The target is a Shewanella signalling protein with an EAL domain, and the sequence shown may be just one domain of it.

Target: MLNLSGLSLSCEYQPFVCPHTKHIHGYEALARFYLGQGQAIAPNLVFEQLHENSNALAAVEFQAKTFQLKHAPARQSLFVNVDPHAANGVHTQKLLDLLSSHPQLTVEIIENTCISDAELANQLFHQFKTANLNVALDDIGAPHSMLSVDLMMNVDYLKFDRHWLNLVAEPHGIALLSALIEFGKRTGKQCILEGIETEAQLQLARELNVDLVQGFLFKPWFIRPEQSERLIC

Its site combines a hydrophobic patch with a polar region rich in acidic side chains. The binder is an 82-residue helical minibinder.

Starting design: GMTAVERLRALLRELQAELAAGNDTEQLRRKILLVQTALQATGEPDPEETPRQQRFRYHYNKPPPLTGEQALRRVEEAFAQM

Here is the predicted structure of the unmutated complex.
């Protein structure tokens, strides 16, 4: 087992952008991990090791979120990711108190692929809403994903997976995505289309009238703080 | 010849075999993580990865894409520093 305490923790902020004006609505905070010489380690590889120990997972999540809130762009909406498995038990309230300290915080939850994940996601949604946090449903329409009607109806943001950029090549894909965006508009939700890497894809997002976009097209506006800290677990 | 991605996969298999053979050191484990990270940044399909694992990876990582050659160079530079 790799000694995770030898890693450094930082983050990267990726903007949500209006497709028409290119105005920045806010940022998504993503954990970043490094070896002592500055070499990047994929976050999912770190979190996969942590899933075997719920206390360690909760501790790293809390450290990561604390860092992300501390270094967030000032006076901007902030989106953070929370693993449903890390929000169990005695650690949940400490995390909720931290997240509630930010004036414009949204928590992203992943649309799941099975019933047990759906139950955890619903429980987490209710905890966040009880704490007066905004919630975004992530990965809508990802390959092999399932669509949770309850979450779709009740979240504040709908995040459409990059896979939609492939699906809209077909008329039924355009029709389905357009219907989901219309649902969002009629219910007061904001719709975000992920994976925008080209000007052509940005133009498609404009034509679909999605509220916000995210993707590597906007890489020059990504923010990476100079600071890092040693992972404490 | 082998593509850069194929070279990285072969390197990963070699390092994992060394780990399985009992040479379990921090440096070896760090090398494995560096190669895995570089491979993930290429976006090349991993036949061993399930769709759920792929979404989990993308959801938390969102890395800038690298070509296979860029990924190989990044690994070589990192190994030279170790």
């Amino acid at each position: 087992m790799l000694n995770l305490s030898g890693l450094s923790l930082s983050c990267e902020y990726q903007p949500f952008v209006c497709p028409h004006t290119k105005h920045i609505h806010g940022y998504e905070a993503l954990a970043r991990f490094y070896l002592g010489q500055g070499q990047a380690i994929a976050p999912n590889l770190v979190f996969e090791q942590l899933h075997e120990n719920s206390n360690a997972l909760a501790a790293v999540e809390f450290q990561a979120k604390t860092f992300q809130l501390k270094h967030a762009p000032a006076r901007q909406s902030l989106f953070v990711n929370v693993d449903p498995h890390a929000a169990n038990g005695v650690h949940t309230q400490k995390l909720l108190d931290l997240l509630s300290s930010h004036p414009q915080l949204t928590v992203e939850i992943i649309e799941n692929t099975c019933i047990s994940d759906a139950e955890l996601a619903n429980q987490l949604f209710h905890q966040f809403k009880t704490a007066n946090l905004n919630v975004a449903l992530d990965d809508i329409g990802a390959p092999h994903s399932m669509l949770s009607v309850d979450l779709m109806m009740n979240v504040d943001y709908l995040k459409f997976d990059r896979h939609w950029l492939n699906l809209v090549a077909e008329p039924h894909g355009i029709a389905l995505l357009s219907a989901l965006i219309e649902f969002g508009k009629r219910t007061g939700k904001q719709c975000i289309l992920e994976g925008i890497e080209t000007e052509a894809q940005l133009q498609l997002a404009r034509e679909l009238n999605v509220d916000l976009v995210q993707g590597f097209l906007f890489k020059p506006w990504f923010i990476r703080p100079e600071q890092s800290e040693r992972l404490i677990c | 010849g082998m593509t850069a991605v194929e070279r990285l996969r072969a390197l990963l298999r070699e390092l994992q075999a060394e780990l399985a053979a009992g040479n379990d050191t921090e440096q070896l484990r760090r090398k494995i993580l560096l190669v895995q990270t570089a491979l993930q940044a290429t976006g090349e399909p991993d036949p061993e990865e399930t769709p759920r694992q792929q979404r989990f990876r993308y959801h938390y990582n969102k890395p800038p894409p690298l070509t296979g050659e860029q990924a190989l160079r990044r690994v070589e530079e990192a190994f030279a520093q170790m």

The binder's second helix lies on the patch, around target Leu2, Leu35, Ile41 and Leu45, while its third helix and the following loop reach the polar region. All structures and binding outcomes here are predictions from modelled interfaces, not measurements. Each variant edits the current lead, initially the starting design, and is compared with it.

## Variant 1

What does Pro64Glu do in the loop after the third helix?

Prediction: The variant is more likely to bind, by the model. Proline only rests against target Lys219. Glutamate keeps that contact, adds a salt bridge to it and reaches target Phe216, so charge pairing plausibly explains the gain. This becomes the current lead.

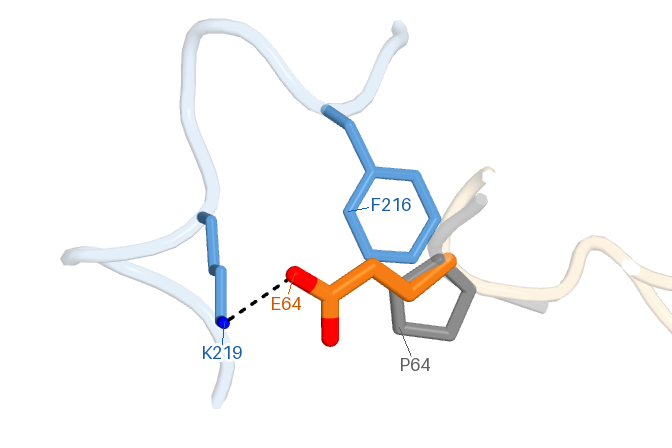
Pro64Glu beside target Phe216 and Lys219, with the old side chain gray, the new one orange and target residues blue. Throughout, dashed lines are the polar contacts of just the one model drawn; the text follows the consensus of the predictions, so the two can differ.

## Variant 2

How does Thr37Trp/Pro51Ser/Glu64Gln fare?

Prediction: Binding is far less likely, and the model cannot place the binder reliably. In the lead, Thr37 sits against target Ile41 and hydrogen-bonds to the Ala42 backbone, Pro51 touches target His144, and Glu64 pairs with target Lys219. Tryptophan may be too bulky and glutamine lacks the charge, but their effects cannot be separated.

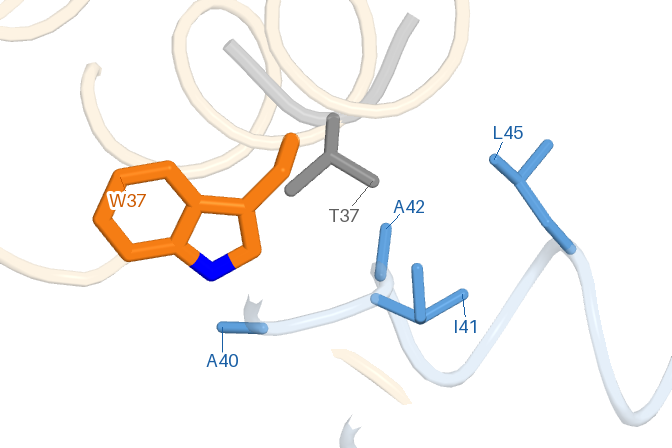
Thr37Trp with target Ala40, Ile41, Ala42 and Leu45.

## Variant 3

What comes of Leu34Phe, a larger hydrophobic side chain on the second helix?

Prediction: By the model, this variant is less likely to bind. Phenylalanine meets the same target residues as leucine, Leu35, Gln39 and Ile41, while binder Tyr60 loses touch with target Asn44. These contacts do not clearly explain the decline.

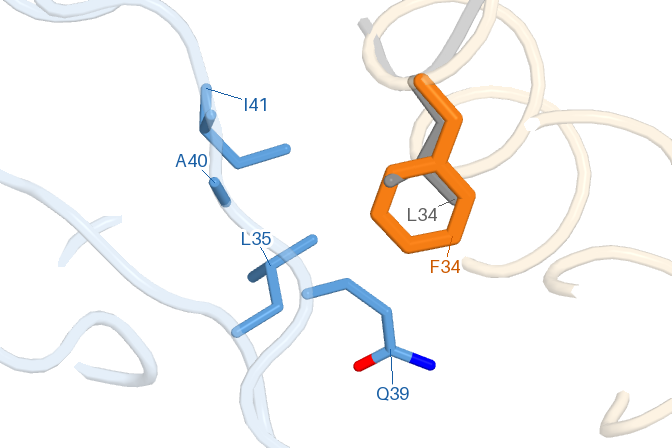
Leu34Phe with target Leu35, Gln39 and Ile41.

## Variant 4

Does Asn61Asp, at the end of the third helix, make a difference?

Prediction: The modelled chance of binding is about the same. Asparagine hydrogen-bonds with target Arg32 and Asn44, whereas aspartate simply lies against target Pro43. New hydrogen bonds elsewhere, including binder Gln40 to target Asn44, may compensate. The lead keeps Asn61.

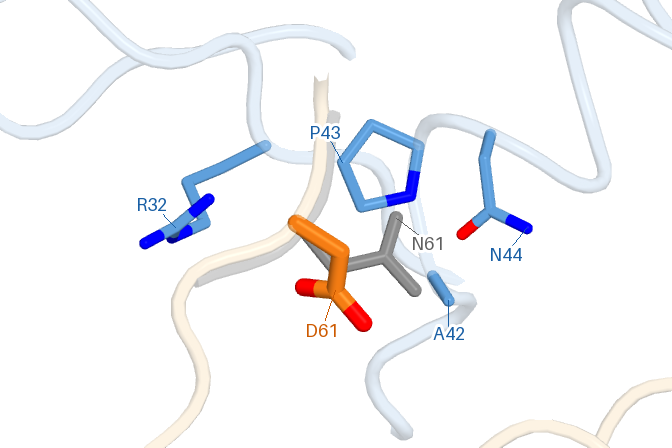
Asn61Asp with target Arg32, Pro43 and Asn44.

## Variant 5

What happens with His59Tyr/Asn61Arg/Pro65Val?

Prediction: The model finds binding less likely. The binder shifts, and Tyr59 trades histidine's hydrogen bonds to target Asn81 and Asp138 for one to Asn112. Arg61 gives up target Arg32 and Asn44 for salt bridges with Asp138 and Glu194, but approaches the like-charged Lys159. Val65 keeps proline's contact with target Phe216. The new salt bridges apparently do not offset the disruption.

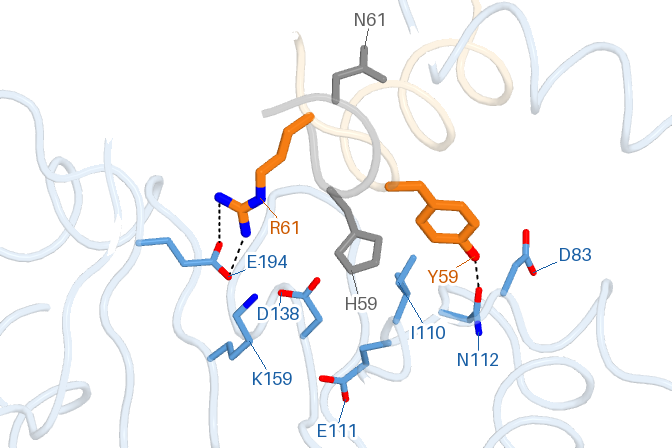
Asn61Arg and His59Tyr with target Asn112, Asp138, Lys159 and Glu194.

## Variant 6

How does the third helix take Phe56Met?

Prediction: Binding is about as likely as before, by the model. Phenylalanine has no consistent partner in the current lead, and flexible methionine only grazes target Asn44, Phe47, Glu48 and Asp83. Little seems lost or gained.

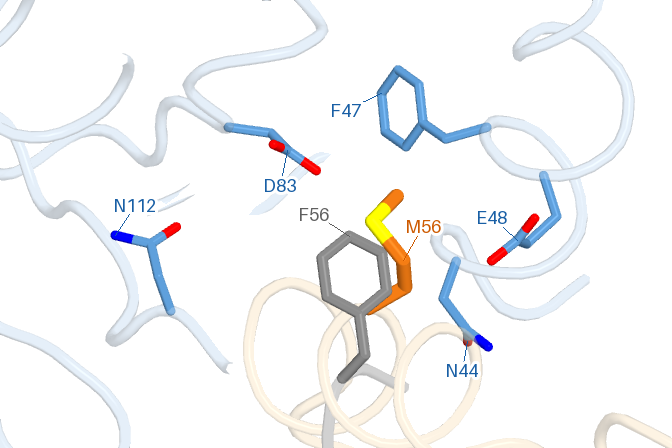
Phe56Met with target Asn44, Phe47, Glu48 and Asp83.

## Variant 7

What does Thr37Ile do at the hydrophobic patch?

Prediction: The variant is far less likely to bind, with no dependable placement in the model. Isoleucine is branched like threonine, but larger and without a hydroxyl. This edit stands alone, suggesting that the snug fit against target Ile41, the hydrogen bond to the Ala42 backbone, or both matter greatly.

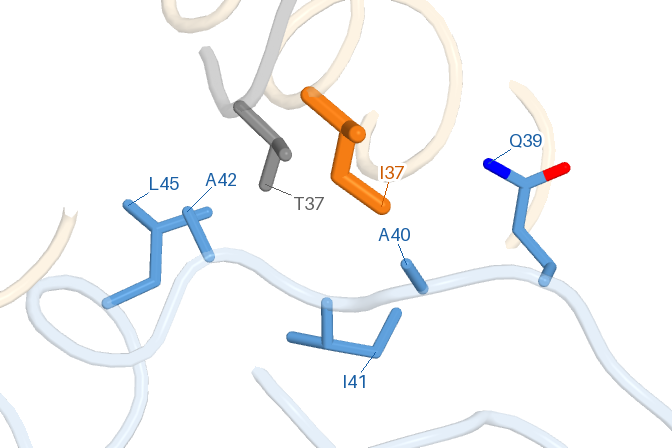
Thr37Ile with target Ile41, Ala42 and Leu45.

## Variant 8

What follows from Arg52Ala, early in the third helix?

Prediction: The model sees essentially no change in the likelihood of binding. Arginine's salt bridge with target Asp117 disappears, and alanine merely brushes target Thr113. That charge pair seems dispensable, perhaps because water competes for it.

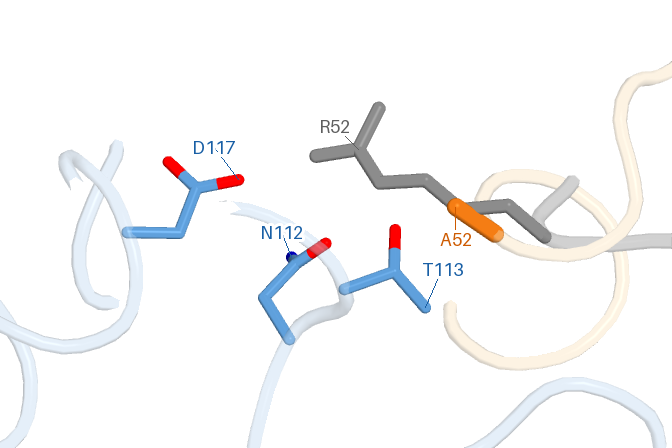
Arg52Ala with target Thr113 and Asp117.

## Variant 9

How does Phe56Leu compare?

Prediction: This variant is about as likely to bind as the lead, by the model. Leucine settles against target Glu48, where phenylalanine had no lasting contact. A hydrocarbon side chain probably gains little beside a charged residue. The lead still carries only Pro64Glu.

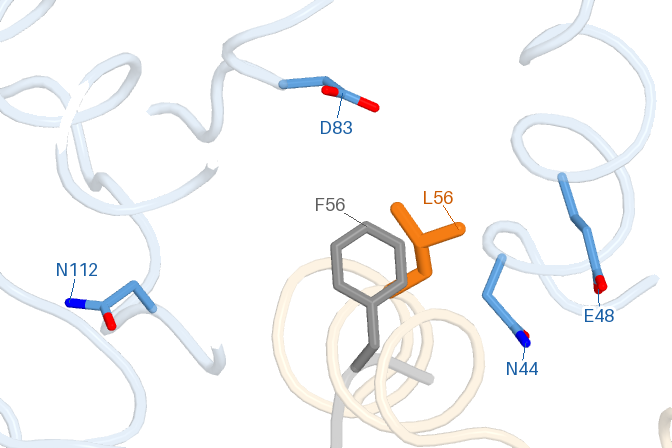
Phe56Leu with target Asn44, Glu48 and Asp83.

## Variant 10

What is the effect of Leu33Arg/Tyr58Arg/Pro65Asp?

Prediction: Binding becomes far less likely, and the model settles on no trustworthy arrangement. In the lead, Leu33 nestles among target Leu2, Ile41 and Leu45, Tyr58 leans on target Arg162, and Pro65 meets target Phe216. Placing charges against hydrophobic surfaces at positions 33 and 65 is a plausible cause, though no edit is isolated.

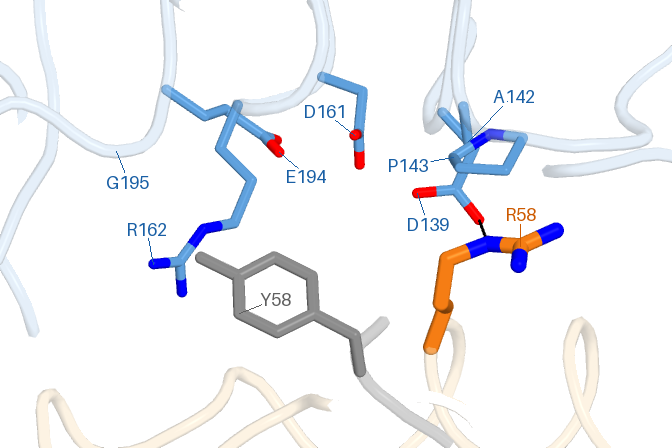
Tyr58Arg with target Asp139, Asp161 and Arg162.

## Variant 11

Where does Thr37Ser/His59Tyr/Gln81Asn leave the design?

Prediction: By the model, it is far less likely to bind. Ser37 retains threonine's contacts with target Ile41 and Ala42, yet the second helix loses packing elsewhere on the patch. Tyr59 touches target Ile110 but lacks histidine's hydrogen bonds to Asn81 and Asp138. On the fourth helix, the shorter Asn81 loses glutamine's bonds to target Gln37 and Gln39. Any of these losses could contribute.

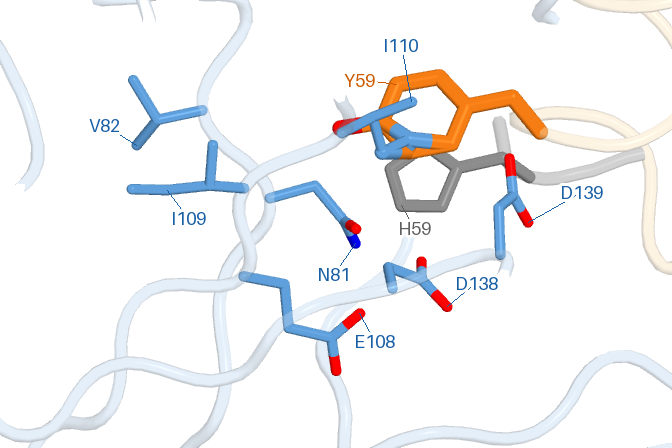
His59Tyr with target Asn81, Ile110 and Asp138.

## Variant 12

What does Glu64Tyr do in the loop?

Prediction: The modelled likelihood of binding falls. Tyrosine gives up the salt bridge with target Lys219 and only skims target Glu12, Arg32 and Phe216. Binder His59 also loses its hydrogen bond to target Asp138. Together with the proline comparison, this suggests that negative charge suits position 64.

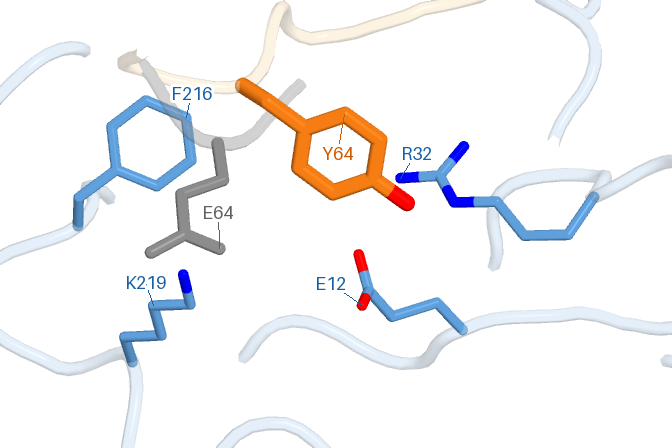
Glu64Tyr with target Glu12, Arg32, Phe216 and Lys219.

## Variant 13

How does Phe56Tyr/Tyr58Arg/His59Ser fare on the third helix?

Prediction: The variant is more likely to bind, by the model. Tyr56 hydrogen-bonds to target His51 and Asp83, which phenylalanine cannot do without a hydroxyl. Arg58 leaves tyrosine's partner, target Arg162, for salt bridges with Asp139 and Asp161. Ser59 preserves hydrogen bonding to target Asp138 and, through its backbone, Asn81.

All three suit this polar region, but none can be credited alone. Arg58 also appears in variant 10, so the other edits there may account for that decline. This becomes the current lead, with Glu64 retained.

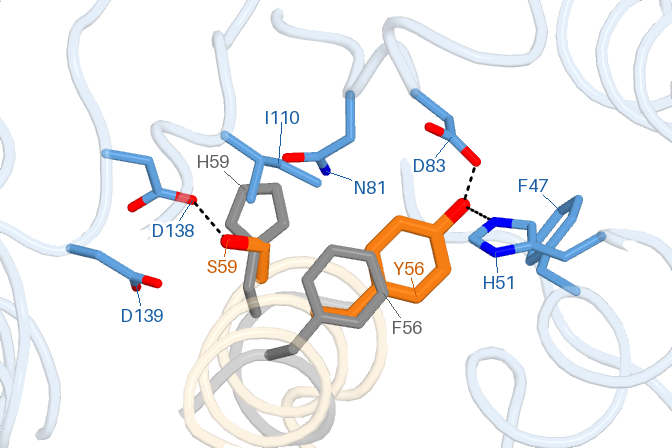
His59Ser and Phe56Tyr with target His51, Asn81, Asp83 and Asp138.

## Variant 14

What does the neighbouring edit Arg57Thr bring?

Prediction: Binding is less likely, according to the model. Threonine hydrogen-bonds to target Asn44, which arginine hardly reaches. However, binder Gln53 loses its bond to target Glu48, and binder Ser59 swaps its bond to target Asn81 for one to Asp139. These rearrangements may outweigh the local gain.

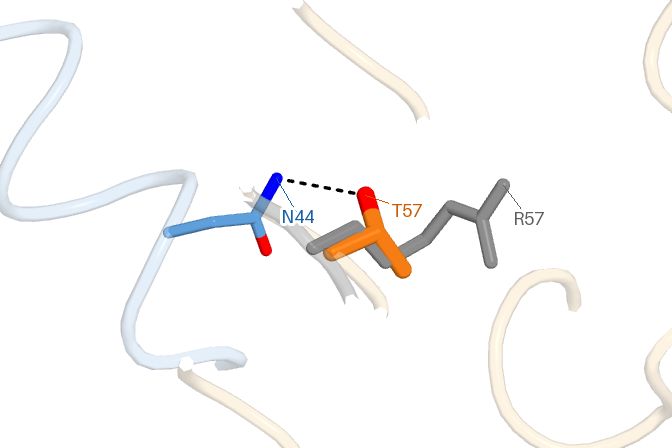
Arg57Thr with target Asn44.

## Variant 15

Does Arg55Asn, also on the third helix, change the picture?

Prediction: The model rates binding about equally likely. Arginine only loosely contacts the target loops around Ile110 and Ser145. Asparagine rests on target Ile110 and hydrogen-bonds to the Glu111 backbone, but binder Arg58 loses its salt bridge with target Asp139. The changes may cancel, and the lead keeps Arg55.

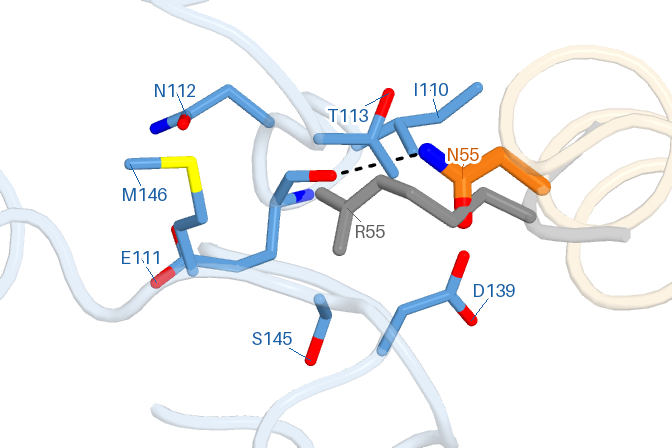
Arg55Asn with target Ile110, Glu111, Asp139 and Ser145.

## What the target wants

The best design is variant 13, carrying Phe56Tyr/Tyr58Arg/His59Ser/Pro64Glu. By the model, it is far more likely to bind than the start, and its interface is predicted with confidence.

Final design: GMTAVERLRALLRELQAELAAGNDTEQLRRKILLVQTALQATGEPDPEETPRQQRYRRSYNKPEPLTGEQALRRVEEAFAQM

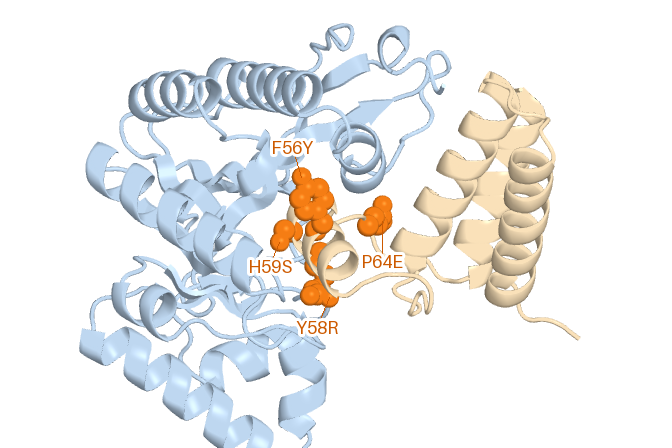
The whole final complex, with the target pale blue, the binder pale orange and side chains that differ from the start as orange spheres.

At the hydrophobic patch, the predictions favor keeping binder Leu33 and Leu34, with Thr37 hydrogen-bonding to the target's Ala42 backbone. In the polar region, they favor Tyr56, Arg58 and Ser59 as a set: hydroxyls for target His51, Asp83 and Asp138, and a positive charge for Asp139 and Asp161. In the loop, they favor acidic Glu64 opposite target Lys219. Binder Tyr60 and Lys62 also make extensive modelled contacts but are untested, while positions 52, 55 and 61 each tolerate a substitution.

The predictions argue against isoleucine at binder position 37, phenylalanine at 34, threonine at 57 and tyrosine at 64. Tyrosine at 59 and charges at 33 or 65 are also suspect, though seen only alongside other edits.